The target is a flavin reductase from *Pseudolabrys taiwanensis*. The site is a surface where a short helical stretch meets neighboring strands and loops, and the binder is a nanobody (VHH). All structures and binding effects described here were computed, and none was measured in a laboratory.

Target sequence: MCEALARLFQMDASLGLPPKMTVSFATDEAATKRDAFRRAMRGLASGVCIVAAGYAEHRAGIVATSVSSFSLSPPTLLVCVAHRSSLSPALRRFCHFSVNILRASQADLADRFSGQTGTEGSKRFAAGDWITLVTGAPVLVDALASIDCDVDEIIDRHTHSIVLGRVAAVRADEGGDALGHRLGSYFRIGDNGDQKGSA

Starting nanobody: QVQLVETGGGLVQAGGSLRLSCAASGNISSIRIMGWFRQAPGKQRELVAAITRFGFKEYADSVKGRFTISRDNTKGSVYLQMNSLKPEDTAVYYCAALAAGRDIPEADYWGRGTQVTVSS

Predicted starting complex, target first:
């Protein structure tokens, strides 16, 4: 019995199964942890922003859910930006960016800046109305709020950079619902989000 | 407050080289972009080269391949290596610094300039 099974594995071993088995074991552990982490993070409800930088045909913009307030003294925020993103070189070239907090009604614009519509590069900016405030970064006129930043620091780690933005100007509308994202879907974040369970 | 001092100008024959240096002092941590501008007699001041604190470099088309800008991040100094100089490069060269964008009383700093003269 054991010798017959050993011969079957010898046929597979002669095809390099031990190296595959070794690679599979290491890959399985790392992949399992990565998948578990990704699934857990999908549950974190997040506000949807467009982060934009550059000028004219050199404009770049991405959808981000990684924006966080960092300090009020002085006003500073952070965003995590993938090294492969077209935004990454724009941040280093122009030393500025805007954070545009999207309204619940702006999911189509979010799709455009996430690449869902196939639109690339500065052509993404053909939708929406864009102005400048202080730093020269593209600012979305109809956003729920827009934060115009100088790049303060870029901290490279692994596949991403933590980008600190020193706030130079703010444009905000005090009313309206924000666009949220959870479990791969958009949802509305409203001022009357007090819909507690009927108990 | 930021102060900028240029050195390295002078007279050189066509085809020669010069290296300009710009030393910054004062509140240099606020500087995002440094660069070189030049102004020939009767002409408007023009950008020659710029470098951001993150290492991105930009050059005027007329100097690409001949001039190289560099920055010493520890000193806040900026250098312009000028090779293959032409009589058309004759100008006063100014170091400039752009602070982070603000509501703007301190957005731009300029040095006094250094003369570069290229004889044929």
């Amino acid at each position: 019995m054991c010798e017959a099974l050993a011969r079957l594995f010898q046929m597979d071993a002669s095809l390099g199964l031990p190296p595959k088995m070794t690679v599979s074991f290491a890959t399985d552990e790392a992949a399992t942890k990565r998948d578990a982490f990704r699934r857990a993070m999908r549950g974190l409800a997040s506000g949807v922003c467009i982060v934009a930088a550059g000028y004219a045909e050199h404009r770049a913009g991405i959808v981000a859910t990684s924006v966080s307030s960092f300090s009020l003294s002085p006003p500073t925020l952070l965003v995590c930006v993938a090294h492969r993103s077209s935004l990454s070189p724009a941040l280093r070239r122009f030393c500025h960016f805007s954070v545009n907090i999207l309204r619940a009604s702006q999911a189509d614009l979010a799709d455009r800046f996430s690449g869902q519509t196939g639109t690339e590069g500065s052509k993404r900016f053909a939708a929406g109305d864009w102005i400048t405030l202080v730093t020269g970064a593209p600012v979305l006129v109809d956003a729920l709020a827009s934060i115009d930043c100088d790049v303060d620091e870029i901290i490279d780690r692994h596949t991403h950079s933590i980008v600190l933005g020193r706030v130079a100007a703010v444009r905000a509308d005090e009313g309206g619902d924000a666009l949220g994202h959870r479990l791969g879907s958009y949802f509305r974040i409203g001022d009357n989000g007090d819909q507690k369970g009927s108990a | 407050q930021v102060q900028l001092v240029e050195t390295g100008g002078g007279l050189v024959q066509a085809g020669g080289s010069l290296r300009l240096s710009c030393a910054a002092s004062g509140n240099i941590s606020s500087i995002r972009i440094m660069g070189w501008f030049r102004q020939a007699p009767g002409k408007q001041r023009e950008l020659v080269a710029a470098i951001t604190r993150f290492g991105f470099k930009e050059y005027a088309d007329s100097v690409k391949g001949r001039f190289t800008i560099s920055r010493d991040n520890t000193k806040g100094s900026v250098y312009l290596q000028m090779n293959s100089l032409k009589p058309e490069d004759t100008a006063v060269y100014y170091c400039a610094a752009l602070a982070a964008g603000r509501d703007i009383p301190e957005a731009d700093y300029w040095g006094r300039g250094t003369q570069v003269t290229v004889s044929s």

Numbering is sequential along each chain and follows no antibody scheme. At the start, the nanobody's Thr52, Phe54 and Phe56, all in CDR2, gathered around target Arg92, Arg93 and Cys95. Its Arg32 (CDR1) and Arg53 (CDR2) hydrogen-bonded to the target backbone at Val151 and Asp152, respectively.

## Candidate 1: Thr52→Tyr

Predicted affinity was far lower with Thr52→Tyr than for the starting design. The threonine had hydrogen-bonded to the backbone of target Arg92 and rested against Arg93 and Cys95. With tyrosine, the nanobody could not be placed reliably, suggesting that a large ring did not fit so near the target backbone. The replacement was dropped.

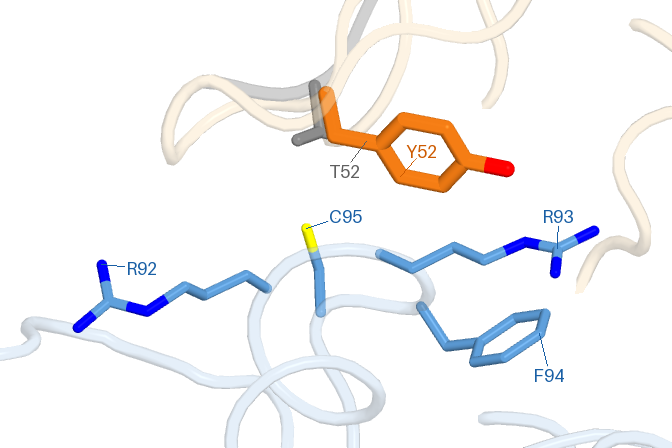
Thr52→Tyr, with the old side chain in gray, the new one in orange, and target Arg92, Arg93, Phe94 and Cys95 in blue. Only one of the repeated predictions is pictured each time, with dashes for its possible hydrogen bonds; a bond that most other predictions lack is treated as absent in the text.

## Candidate 2: Thr52→Ser

Thr52→Ser was predicted to improve binding, and this candidate became the best design so far. Serine kept the hydrogen bond to the backbone of target Arg92 while giving up contact with Arg93 and Cys95. Together with the tyrosine result, this suggested a tight position that suited a hydroxyl with little bulk around it.

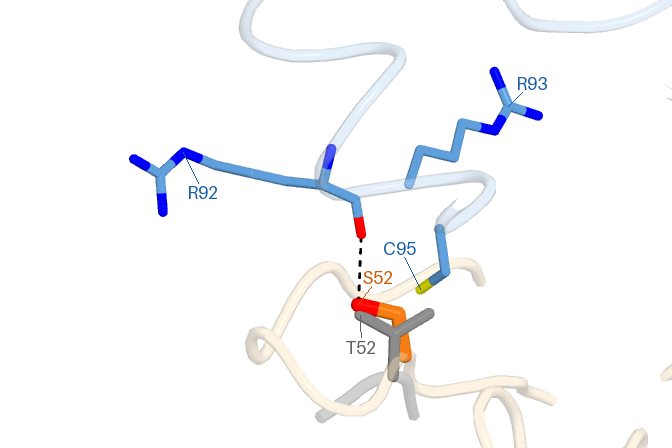
Thr52→Ser beside target Arg92, Arg93 and Cys95.

## Candidate 3: Phe56→Ser

The replacement Phe56→Ser was predicted to weaken binding and was not kept. Both side chains lay against target Arg92 and Arg93, so the partners did not change. A broad aromatic face probably covered those long arginine side chains better than serine could.

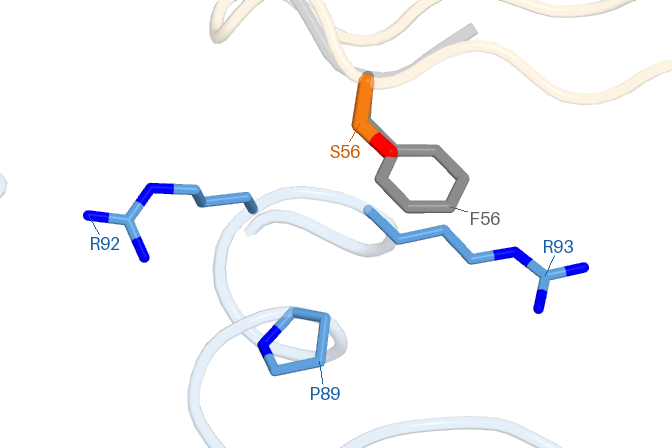
Phe56→Ser near target Pro89, Arg92 and Arg93.

## Candidate 4: Arg32→Phe

With Arg32→Phe, predicted affinity was lower, so arginine stayed. In the best design so far, it touched target Cys95, hydrogen-bonded to the backbone of Thr135 and formed a salt bridge with Asp150. Phenylalanine leaned on target Cys95 and Asp150, and the binding pose shifted. The likely cost was the loss of polar interactions that a phenyl ring cannot make.

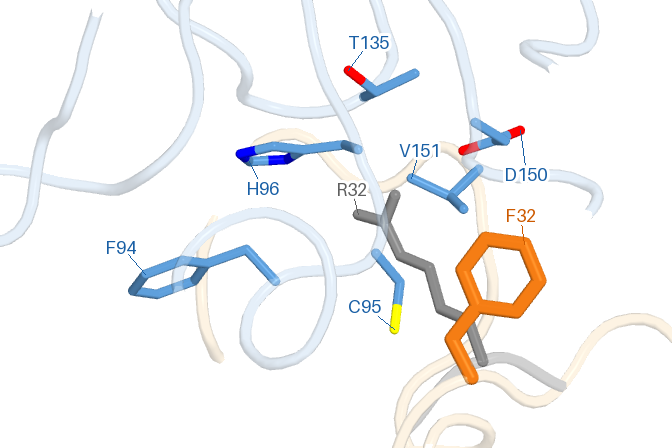
Arg32→Phe among target Cys95, His96, Thr135 and Asp150.

## Candidate 5: Phe56→Glu

Phe56→Glu was predicted to impair binding severely and was discarded. An acid might seem a natural partner for target Arg92 and Arg93, but glutamate lay against them without forming a salt bridge. The nanobody shifted, its Glu106 gaining a hydrogen bond to target Tyr55 and its Arg102 nearing the similarly charged target Arg166. As with serine, losing the ring appeared costly, and opposite charge was no substitute.

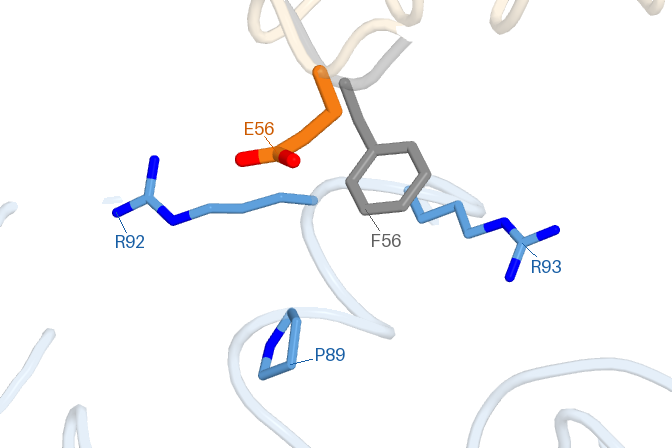
Phe56→Glu with target Pro89, Arg92 and Arg93.

## Candidate 6: Phe54→Tyr + Asp103→Gly

Combining Phe54→Tyr + Asp103→Gly gave lower predicted affinity, and neither was carried forward. Tyrosine retained the ring's contacts with target Arg92, Cys95, Val151 and Ile154. It added a hydrogen bond to the backbone of target Asp152, but binder Arg53 lost its own bond there. In CDR3, the glycine lacked Asp103's backbone-to-backbone hydrogen bond with target Val134 and made no lasting contact. Either replacement could have been responsible.

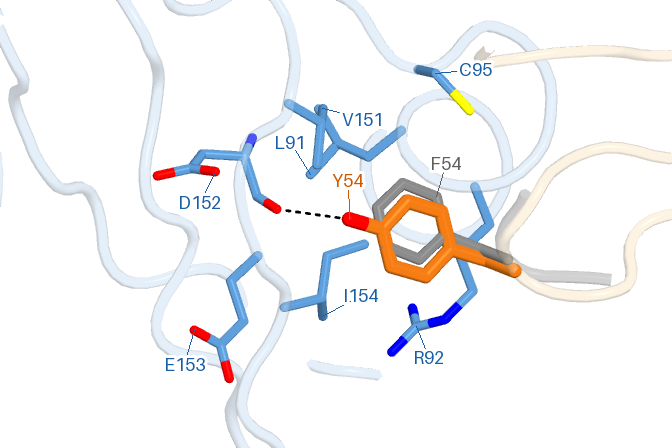
Phe54→Tyr among target Arg92, Cys95, Val151, Asp152 and Ile154.

## Candidate 7: Ile33→Phe + Gly101→Thr

The pair Ile33→Phe + Gly101→Thr was predicted to weaken binding greatly and was set aside. In CDR1, isoleucine had only grazed target Arg93 and Phe94, whereas phenylalanine pressed against both and against Cys95. In CDR3, threonine brushed target Val134, Thr135 and Asp150, much as glycine had. These contacts did not explain the drop, although crowding at either position was possible.

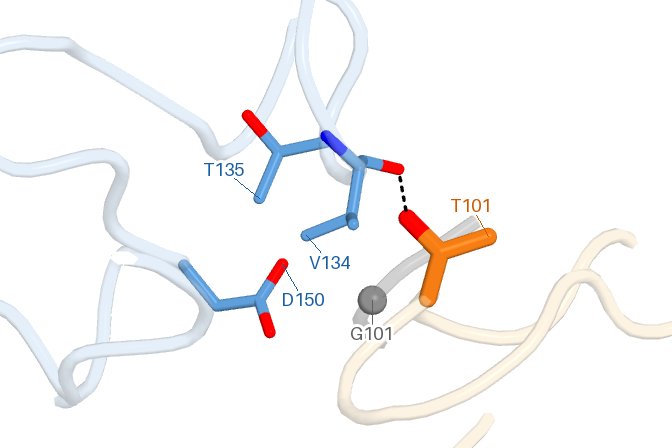
Gly101→Thr near target Val134, Thr135 and Asp150.

## Candidate 8: Arg53→Lys + Pro105→Glu

Predicted affinity was higher with Arg53→Lys + Pro105→Glu, and both joined Ser52 in the best design so far. Arginine had hydrogen-bonded to the backbone of target Val151 and Asp152. Lysine kept the Val151 bond and settled against target Cys95.

Position 105 in CDR3 had no persistent target contact before or after. Nearby, however, binder Arg102 gained contact with target Tyr55 and Thr132, and binder Asp103 with target Phe94. Removing proline may have let the loop settle differently, but neither replacement was tested alone.

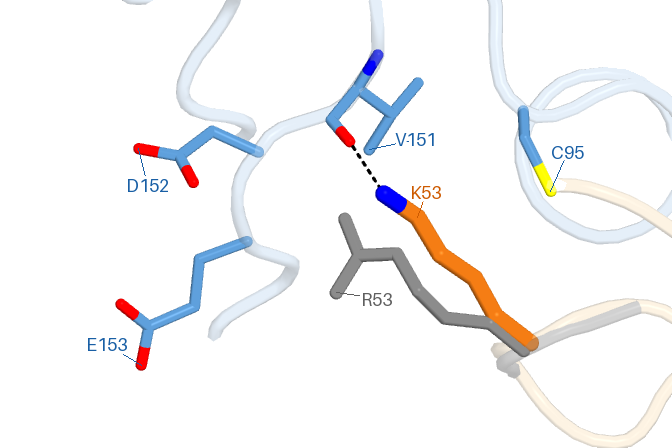
Arg53→Lys beside target Cys95, Val151, Asp152 and Glu153.

## Candidate 9: Phe54→Asp

Phe54→Asp left predicted affinity far lower and was rejected. The ring had nestled among target Arg92, Cys95, Val151 and Ile154, and without it no dependable binding arrangement emerged. This largely nonpolar patch was probably a poor home for a short, charged side chain that favors water.

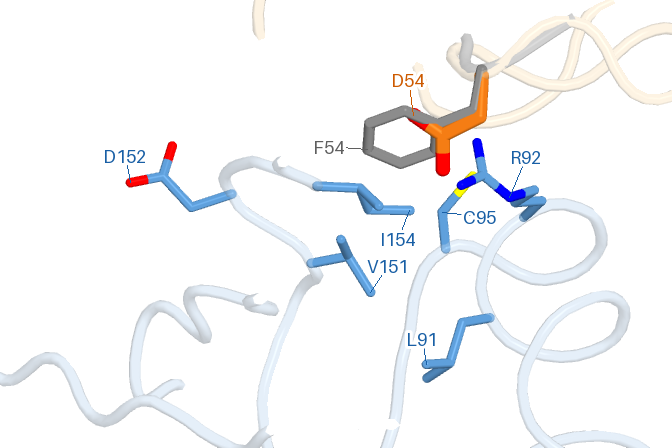
Phe54→Asp, laid onto the earlier design's pose, with target Arg92, Cys95, Val151 and Ile154.

## Candidate 10: Lys53→Ile + Phe54→Val

Together, Lys53→Ile + Phe54→Val were predicted to impair binding sharply, and both were dropped. Isoleucine lost lysine's hydrogen bond to target Val151 and scarcely reached Cys95. Valine still met target Arg92 and Ile154, but no longer Cys95 or Val151.

Binder Arg32 also lost its hydrogen bonds to target Phe94, His96 and Thr135 and approached the positive charge of target Arg166. New bonds from the backbone of binder Gly101 to target His96 and Thr135 evidently did not compensate. Short, branched side chains seemed unable to fill these roles, though their separate effects were unknown.

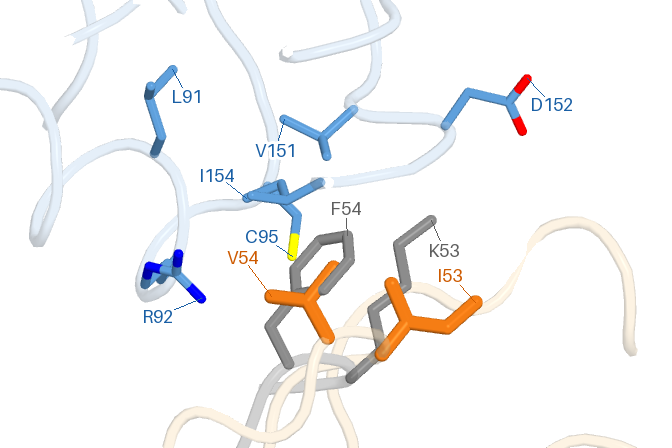
Lys53→Ile + Phe54→Val among target Arg92, Cys95, Val151 and Ile154.

## Candidate 11: Gly101→Tyr

Predicted affinity was much lower after Gly101→Tyr, so glycine remained. It had skimmed target His96, Val134, Thr135 and Gly136, while tyrosine made fuller contact with Val134 and Thr135. Binder Asp103 gained contact with target Tyr55, but binder Arg32 lost its hydrogen bonds to target Phe94 and His96, and binder Arg102 left target Thr132. Bulk here probably disturbed neighboring interactions, a reading also compatible with the earlier pair containing Thr101.

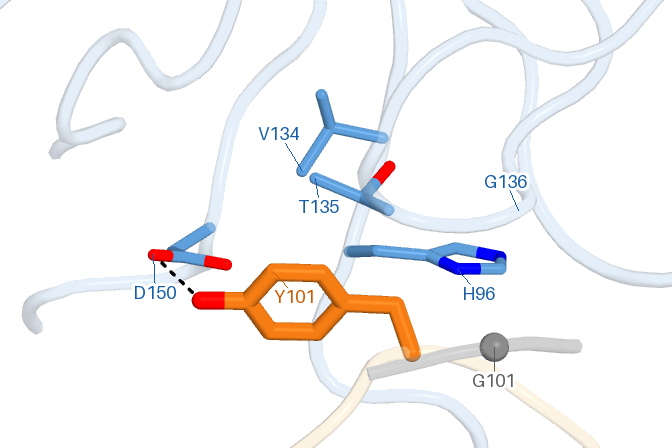
Gly101→Tyr beside target His96, Val134, Thr135 and Gly136.

## Candidate 12: Glu58→Asn

Glu58→Asn left predicted affinity essentially unchanged and was not adopted. This CDR2 glutamate had formed a salt bridge with target Arg93, which asparagine hardly reached. The bridge apparently contributed little overall, as often happens when water competes for charged groups.

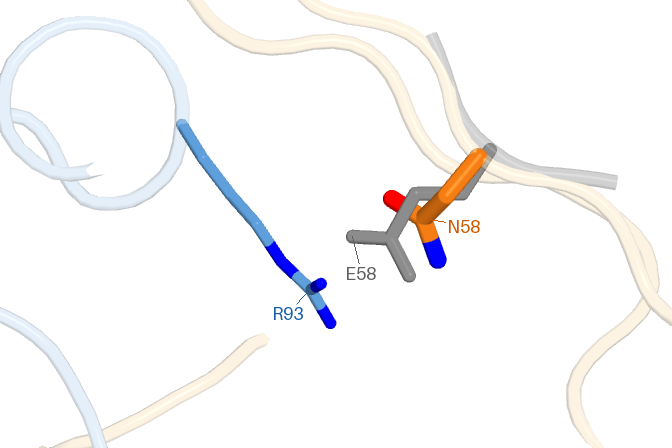
Glu58→Asn next to target Arg93.

## Candidate 13: Ala100→Arg

Ala100→Arg was predicted to strengthen binding and was added to the best design so far. In CDR3, alanine had made only glancing contact with target Val134. Arginine stretched along target Val134 and Thr135 and formed a salt bridge with Asp150. Its length and positive tip plausibly let it cover the loop and reach the acid at once.

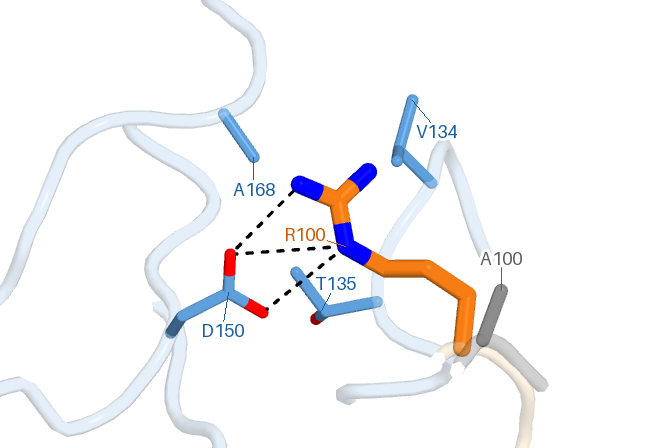
Ala100→Arg with target Val134, Thr135, Asp150 and Ala168.

## Candidate 14: Arg102→His

With Arg102→His, predicted affinity was lower, and arginine was retained. Histidine preserved contact with target Tyr55 and Gly136 but not Thr132. Binder Arg32 traded a hydrogen bond to target His96 for a salt bridge with Asp150, while binder Ser52 and Phe56 lost contact with target Arg93 and Arg92, respectively. The shorter side chain may have loosened the fit beyond its own surroundings.

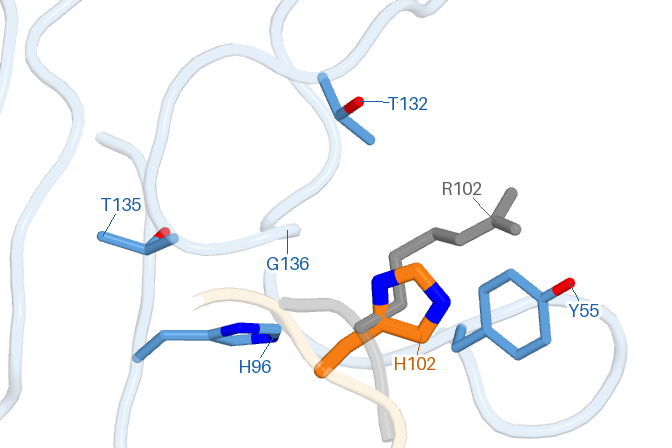
Arg102→His near target Tyr55, Thr132 and Gly136.

## Candidate 15: Ile33→Val

Ile33→Val made no appreciable difference to predicted affinity, and isoleucine stayed. It had lightly touched target Arg93 and Phe94, whereas valine grazed only Arg93. Binder Asp103 lost its salt bridge to target Arg93 at no evident cost, again suggesting that a single charge pair with that residue mattered little.

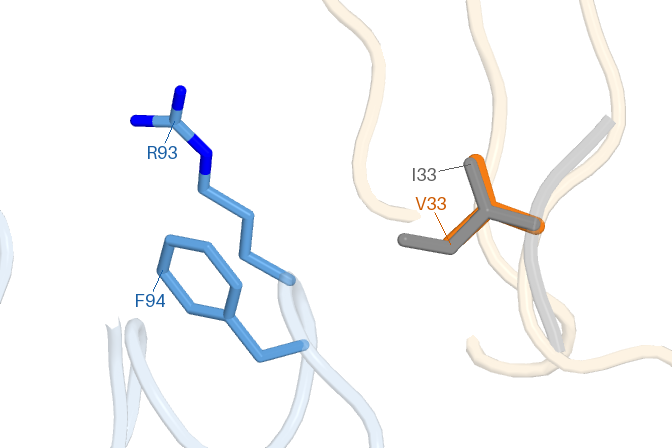
Ile33→Val beside target Arg93 and Phe94.

## The resulting design

Candidate 13 was best overall, carrying Thr52→Ser + Arg53→Lys + Ala100→Arg + Pro105→Glu. Its predicted affinity was far higher than the starting nanobody's, and its interface was modelled with confidence.

Final sequence: QVQLVETGGGLVQAGGSLRLSCAASGNISSIRIMGWFRQAPGKQRELVAAISKFGFKEYADSVKGRFTISRDNTKGSVYLQMNSLKPEDTAVYYCAALARGRDIEEADYWGRGTQVTVSS

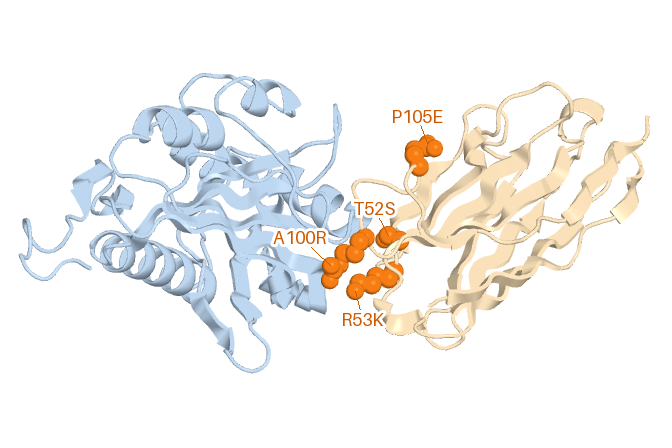
The whole final complex, with the target in pale blue, the binder in pale orange and side chains that differ from the start as orange spheres.

## What this target wants

In CDR2, the predictions favored a small hydroxyl side chain at 52, bonded to the backbone of target Arg92. They favored phenylalanine at 54, on the patch around target Cys95, Val151 and Ile154, and at 56, across target Arg92 and Arg93. Binder Lys53, which reached the backbone of target Val151, was supported only jointly with Glu105.

In the other loops, they favored three arginines: at 32 for hydrogen bonds to target Phe94, His96 and Thr135, at 100 for target Val134, Thr135 and Asp150, and at 102 for target Tyr55, Thr132 and Gly136. Binder positions 33 and 58 tolerated valine and asparagine.

The predictions argued against bulk at 52 or 101, loss of the ring at 54 or 56, and especially an acid in place of either ring. Added contact at one position was no guarantee of higher predicted affinity, particularly when hydrogen bonds were lost elsewhere.